Designing a minibinder against a thiol:disulfide interchange protein

A protein surface made of exposed loops and the edge of a β-sheet poses a mixed chemical problem. Nonpolar side chains, charged groups and backbone amides lie close together, and a binder has to compensate each for the water it displaces. The target here was a thiol:disulfide interchange protein from Pseudomonadota, and the binder was a 67-residue miniprotein. All structures and effects on binding were inferred by computation, not measured.

Target sequence: MTSVATAKGIGQSRRHWLWLLSAALVGGGLTYGLKRQGPDAVLDLTFSDSAGVQSSLAAFRGKVVLVNLWATWCAPCREEMPALDRLQRKLGGPDFQVVALSMDRGGVPAVNRFYQDVGVRNLPVFVDASGTVLRQAGATGLPTTLLFDREGREIGRFVGPAEWDGPRIEAILKSAITRNGGKTS

Starting binder sequence: QIEFDDDDEVYPPPTDDFFDELYAALDDDDAVDAIVERYLAQFPSERFRRWMREYVRELLRQRRQQQ

Predicted complex (target, then binder):
Amino acid sequence: MTSVATAKGIGQSRRHWLWLLSAALVGGGLTYGLKRQGPDAVLDLTFSDSAGVQSSLAAFRGKVVLVNLWATWCAPCREEMPALDRLQRKLGGPDFQVVALSMDRGGVPAVNRFYQDVGVRNLPVFVDASGTVLRQAGATGLPTTLLFDREGREIGRFVGPAEWDGPRIEAILKSAITRNGGKTS
Amino acid sequence: QIEFDDDDEVYPPPTDDFFDELYAALDDDDAVDAIVERYLAQFPSERFRRWMREYVRELLRQRRQQQ
Repeated sequence: MTSVATAKGIGQSRRHWLWLLSAALVGGGLTYGLKRQGPDAVLDLTFSDSAGVQSSLAAFRGKVVLVNLWATWCAPCREEMPALDRLQRKLGGPDFQVVALSMDRGGVPAVNRFYQDVGVRNLPVFVDASGTVLRQAGATGLPTTLLFDREGREIGRFVGPAEWDGPRIEAILKSAITRNGGKTS
Repeated sequence: QIEFDDDDEVYPPPTDDFFDELYAALDDDDAVDAIVERYLAQFPSERFRRWMREYVRELLRQRRQQQ
């Protein structure tokens, strides 16, 4: 039995977005609690853009970043992608970015065809066909979504699909944009 | 021997060994079908099986055209 840590949600999401602390994965009896790396620990994820140019999470410093790990063979990933696209249209800009990061071996062409099929227009194409990003993030399955502050620190993690453009998630993201990892105080 | 719970809707990606085996059998449709169905036998979700079959079909079509 593959076990995924599941937070019981209410309303429109099967997994409630309560993870604003950087916590160790608890499923399967692994260690719990905060990472011992402290507030200056920075996770770096690496991937390619639509032109094949290498990029990384570091390129998005200064923005709150929502990284969604997905693939076209992943049914729940496919189902949530329009909501991520709407979220990017609504909040994307100097303060916020959705990074929908595909692990498809078909690379950019596979993602482009899917985006065309479902009408995604606001999400840039990012790929890591090697799957290295999953290991870098310490994630075991798709979809997995990570929230990073403007300094690249992980401040939230959600395993499984969600209604990303719903009012509760939008409020959480706007709060993260305003807090900027506590810098505005 | 891994069992996946449909209620969780979370799936691990296919392994490098799976793709290596597919690519080695690229020109043998019966071998490809056997590899794919053996791999999919461990997953109860028909939605996952359907999308994985379509994904592999398209992946191999692209690979064959690049030769």

Each mutant was made from, and compared with, the best design so far, called the current lead.

The first mutant changed Asp8 to Ser, Tyr11 to Trp and Phe19 to Ile, and its predicted affinity was higher. In the binder's loop, Tyr11 had rested against the target's Trp73 and Pro76. The larger indole also reached Cys74 and Ala75, while the backbone hydrogen bond to target Leu142 remained. Ser8 settled against target Gly160, and Ile19, in the first helix, kept the contact with target Arg105. Elsewhere, binder Ile2 gained backbone hydrogen bonds to target Ile155 and Arg157, and binder Phe48 left Trp73. Broader nonpolar coverage may have helped, but no substitution was tested alone. All three were carried forward.

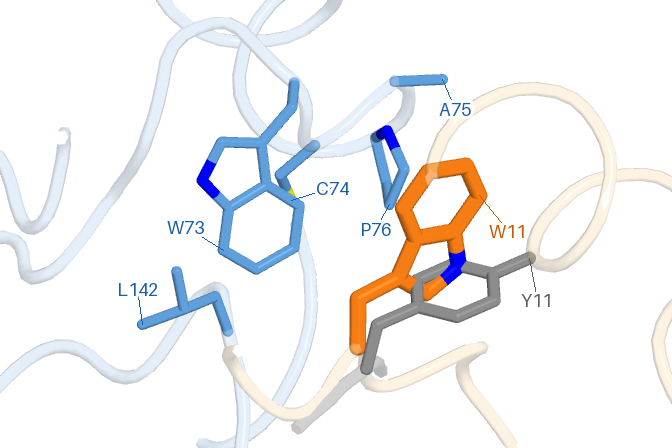
Tyr11 to Trp, with the old side chain in gray, the new one in orange, and target Trp73, Cys74, Ala75, Pro76 and Leu142 in blue. Only one of the repeated predictions is pictured each time, with dashes for its possible hydrogen bonds; the description keeps to bonds found in a majority of the models.

With Glu9 to Pro, Val10 to Thr and Pro13 to Ala, computed binding went down sharply. In the current lead's loop, Val10 lay against target Gly141 and Leu142, Pro13 met target Trp73 and Leu134, and Glu9 only grazed the surface. The mutant could not be placed reliably on the target, so it offered no new contacts to interpret.

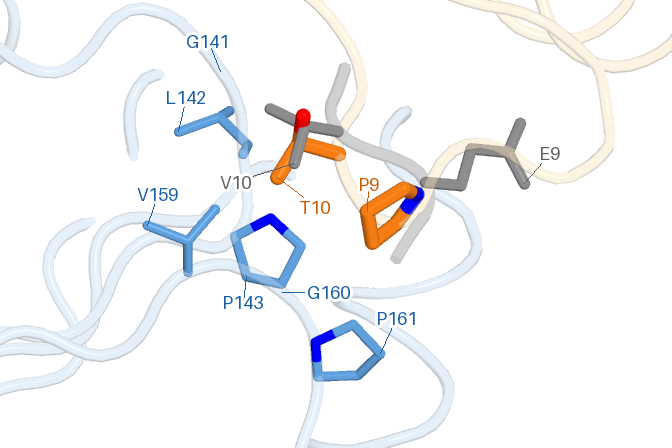
Val10 to Thr and Glu9 to Pro, near target Gly141, Leu142, Val159 and Pro161.

Changing Trp51 to Ala, in the binder's third helix, made the modelled interaction stronger. The tryptophan had covered target Trp73, Ala75 and Arg78, whereas alanine scarcely reached Trp73. Those lost contacts did not explain the gain. Possibly the ring had been crowded beside binder Trp11, which also touched Trp73 and Ala75. Ala51 became part of the current lead.

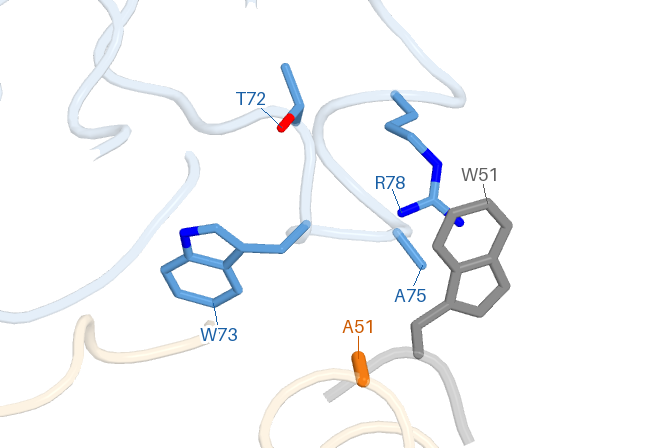
Trp51 to Ala, beside target Thr72, Trp73, Ala75 and Arg78.

The pair Glu9 to Pro and Val10 to Thr scored below the current lead. Proline, like glutamate, only brushed the target, while threonine extended the contact at position 10 from target Gly141 to Leu142 and Val159. The binder shifted, gaining a salt bridge from its Glu58 to target Arg113 but losing the contact between its Ile2 and target Phe158. Touching more residues did not make a better design.

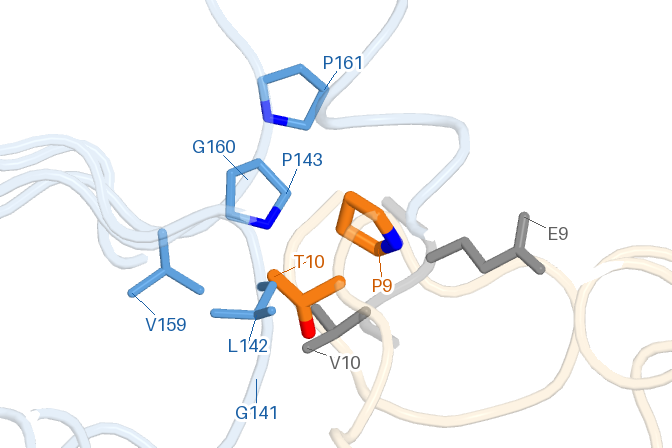
Val10 to Thr and Glu9 to Pro near target Gly141, Leu142 and Val159, with the old binder superimposed on the new pose.

Pro13 to Ala was then tried alone, and predicted affinity was much lower. The proline ring had nestled against target Trp73, Leu134 and Leu142. Alanine kept only Trp73, and the binder moved. Proline both supplies a compact nonpolar surface and restricts the backbone, so the substitution probably cost packing and loop rigidity together.

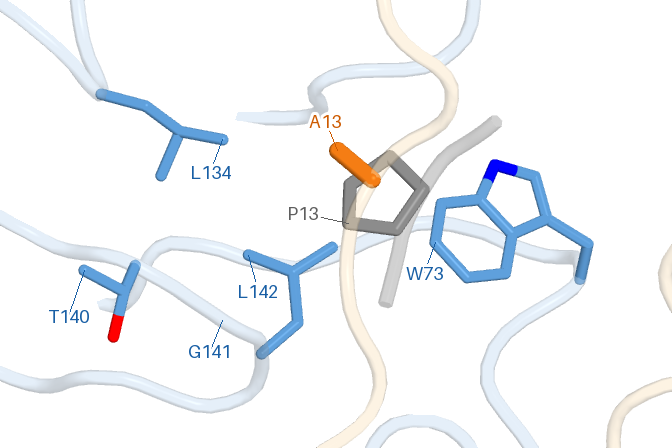
Pro13 to Ala, among target Trp73, Leu134 and Leu142.

The next mutant combined Asp5 to Trp, Ser8 to Leu and Tyr55 to Thr, and it scored far below the current lead. Asp5 had made no lasting contact, and Ser8 had by then only skimmed target Gly160 and Pro161. Tyr55, in the third helix, had leaned on target Trp73 and hydrogen-bonded to the backbone of target Arg105. Losing the tyrosine was a plausible cause, but with three substitutions and no dependable model of the complex, the cause stayed open.

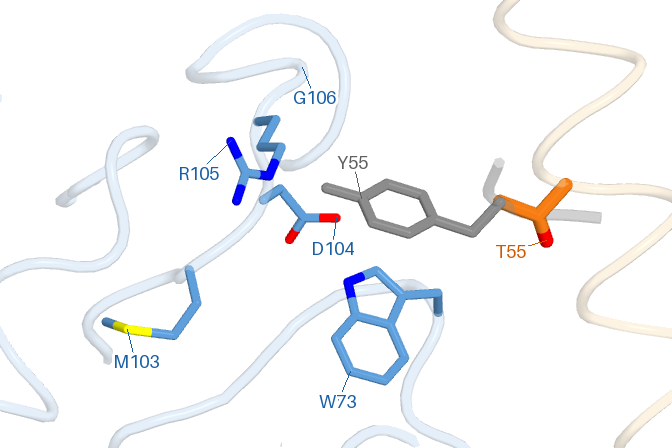
Tyr55 to Thr near target Trp73, Asp104 and Arg105, with the mutant superimposed on the earlier design's pose.

Val10 to Thr alone left computed binding about unchanged. Threonine has valine's branched shape, with a hydroxyl replacing one methyl. It kept target Gly141 and added Leu142, while binder Ile2 lost target Phe158. The position appeared to tolerate some polarity, but the current lead retained valine.

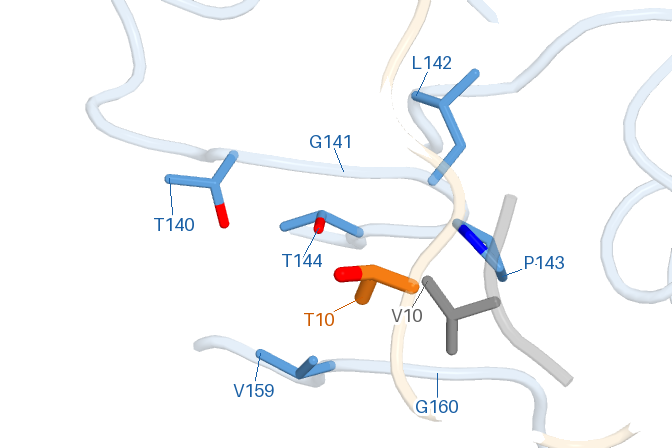
Val10 to Thr, beside target Gly141, Leu142, Pro143 and Val159.

When Glu3 to Pro was paired with Tyr55 to Phe, the modelled interface deteriorated greatly. Phenylalanine still met target Trp73 but, lacking the hydroxyl, lost the hydrogen bond to the target's Arg105 backbone. Position 3, in the binder's strand, made no persistent contact before or after. However, the binder shifted, its Ile2 and Phe4 both left target Phe158, and Ile2 also left target Ile172. Either the missing hydroxyl or a strand distorted by proline could have been responsible.

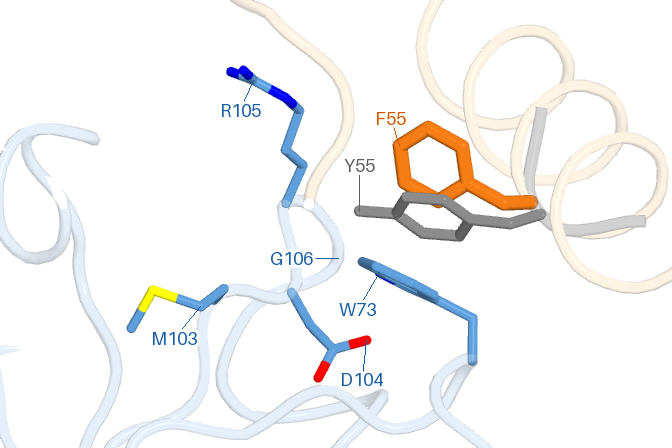
Tyr55 to Phe, with target Trp73, Asp104 and Arg105.

Combining Glu3 to Pro, Glu9 to Pro and Val10 to Thr gave about the same predicted affinity as the current lead. Pro3 held no stable contact, Pro9 touched only lightly, and Thr10 met target Gly141 and Leu142. The binder moved and lost the same strand contacts as in the preceding mutant, while its Tyr55 gained packing against target Arg105. This pointed to the tyrosine hydroxyl as the likelier source of the earlier drop, without isolating it. None of these substitutions was kept.

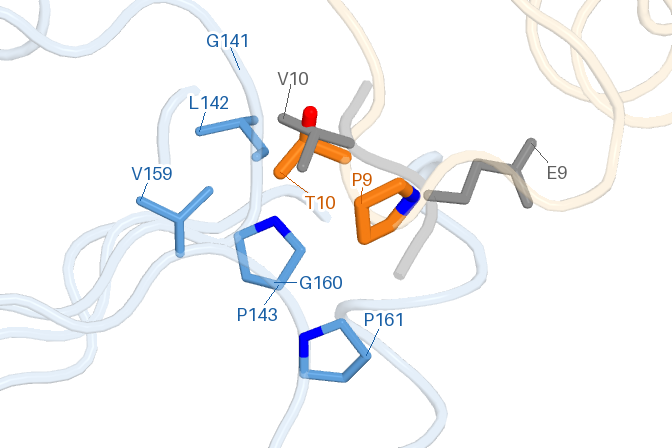
Val10 to Thr and Glu9 to Pro, facing target Gly141, Leu142, Gly160 and Pro161.

Ile19 to Val scored roughly level with the current lead. Although the binder changed position, valine still lay against target Arg105, suggesting that the extra carbon of isoleucine mattered little. Ile19 stayed.

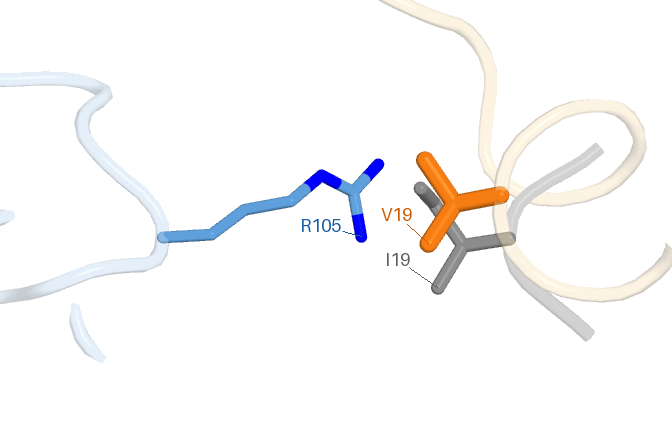
Ile19 to Val, next to target Arg105.

With Ile19 to Thr and Leu59 to Tyr, the modelled interaction got much weaker. Both original side chains had flanked target Arg105, whose methylene groups offer a nonpolar surface. Thr19 remained there, but Tyr59, in the third helix, found no consistent partner. Binder Pro14 also lost its backbone hydrogen bond to Arg105, and binder Ile2 left target Phe158. Added polarity at 19 or added bulk at 59 may have disturbed the fit around the arginine.

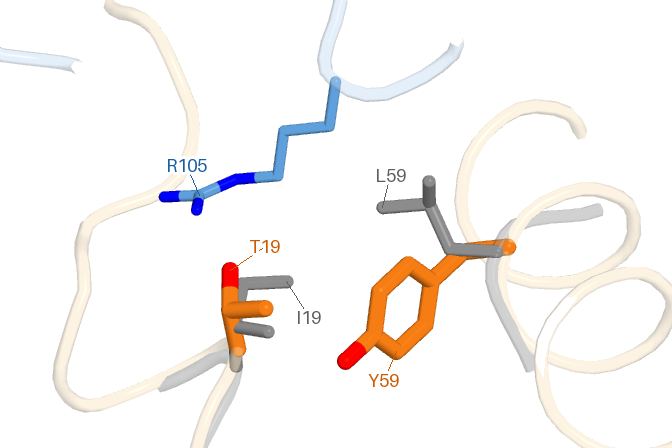
Ile19 to Thr and Leu59 to Tyr, with target Arg105.

A mutant carrying Phe4 to Leu, Glu9 to Pro and Val10 to Ile had lower predicted affinity. In the strand, Phe4 had contacted target Phe158, Arg168 and Ile169, and leucine held none of them. As the binder shifted, its Ile2 lost target Phe158 and Ile172. Pro9 now rested on target Pro161 and Ile10 added target Val159, but these loop contacts apparently did not offset the losses along the strand.

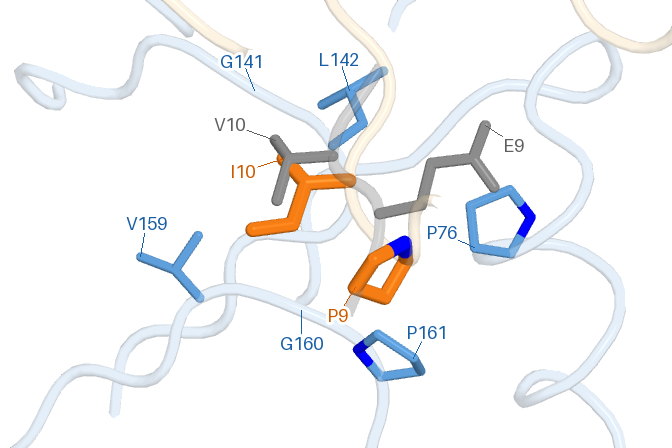
Val10 to Ile and Glu9 to Pro, near target Gly141, Val159 and Pro161.

Gln1 to Tyr was combined with Phe4 to Val, and computed binding went up. Glutamine had had no regular partner, whereas tyrosine hydrogen-bonded to target Glu154 and lay along Glu154, Ile155 and Gly156. Val4 gave up target Arg168 and Ile169, kept Phe158, and formed backbone hydrogen bonds with Arg157 and Val159. In the shifted pose, binder Asp5 also reached target Val159. Valine favors extended backbones and may have helped the strands pair, although its contribution could not be separated from tyrosine's. Both entered the current lead.

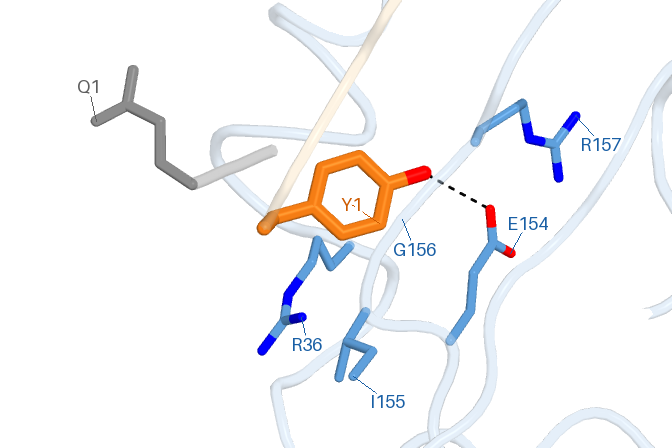
Gln1 to Tyr beside target Glu154, Ile155 and Gly156, with the old binder superimposed on the new pose.

After Glu9 to Pro, Asp27 to Asn and Arg49 to Lys, the modelled interface deteriorated. Binder positions 27, in a loop, and 49, in the third helix, had no sustained target contact in either form. Pro9 traded a glancing touch on target Leu142 for packing against Pro161, but the binder moved, and its Tyr1 lost the hydrogen bond and its packing against target Glu154 and Ile155. A stiffer loop may have displaced the strand's tip, though the other substitutions could not be excluded.

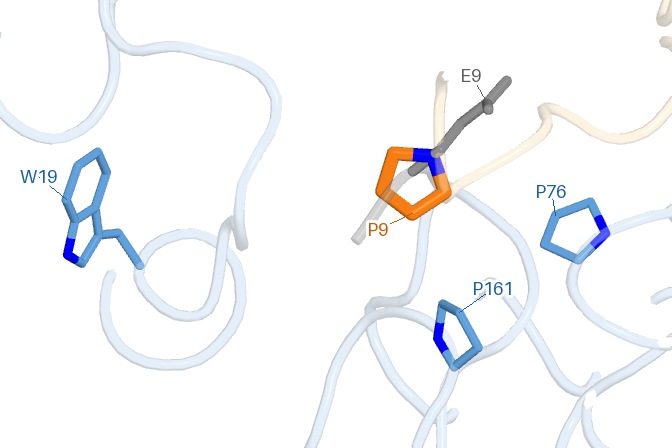
Glu9 to Pro, with target Trp19, Pro76 and Pro161.

Glu9 to Pro, Val10 to Thr and Pro13 to Ala were tried again in this newer background, and predicted affinity was far lower. The binder shifted, with Pro9 making only light contacts and Thr10 adding target Val159. Ala13 kept target Trp73 but lost Leu134 and Leu142. This echoed the single alanine mutant, making position 13 the likeliest cause.

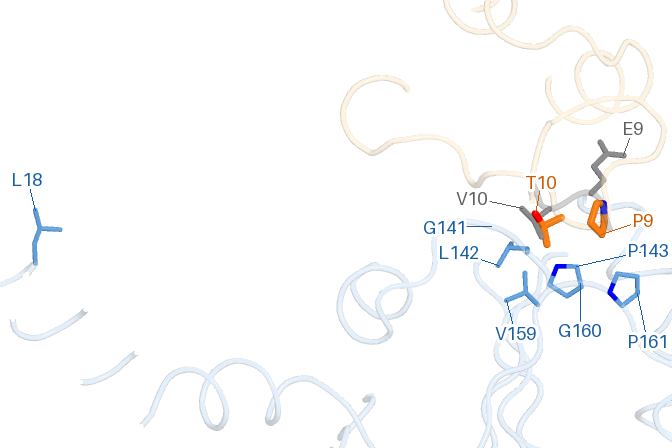
Val10 to Thr and Glu9 to Pro, alongside target Gly141, Leu142, Val159 and Pro161.

The best design overall carried Gln1 to Tyr, Phe4 to Val, Asp8 to Ser, Tyr11 to Trp, Phe19 to Ile and Trp51 to Ala. It scored far above the starting design, and its interface was predicted with confidence.

Final binder sequence: YIEVDDDSEVWPPPTDDFIDELYAALDDDDAVDAIVERYLAQFPSERFRRAMREYVRELLRQRRQQQ

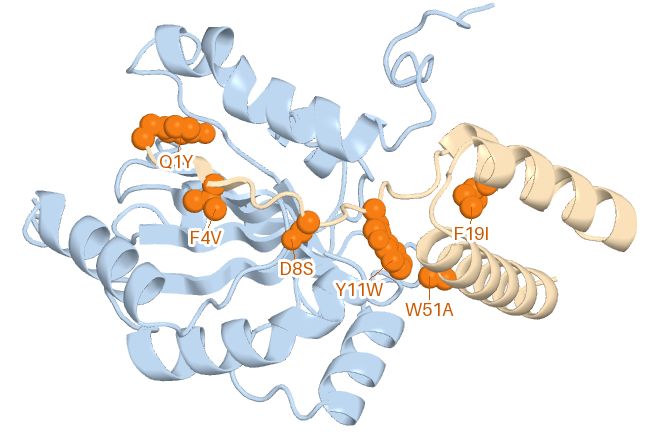
The final complex, with the target in pale blue, the binder in pale orange and the side chains that differ from the start as orange spheres.

The predictions favored a binder whose opening strand paired with the target's, through backbone hydrogen bonds from binder Ile2 and Val4 to target Ile155, Arg157 and Val159, with binder Tyr1 reaching target Glu154. Around target Trp73, they favored a broad aromatic ring at binder position 11, proline at 13, a small side chain at 51 and tyrosine at 55, of which only the choices at 13 and 51 were tested singly. Around target Arg105, the best model used aliphatic side chains at binder positions 19 and 59, a salt bridge from Asp16, and hydrogen bonds from the Pro14 backbone and the Tyr55 hydroxyl. Valine or threonine suited binder position 10, as did isoleucine or valine at 19.

The predictions argued most clearly against replacing binder Pro13 with alanine. They also disfavored combinations that removed the Tyr55 hydroxyl or paired a polar residue at 19 with a bulky one at 59, and no mutant with proline at 9 scored above the design it came from.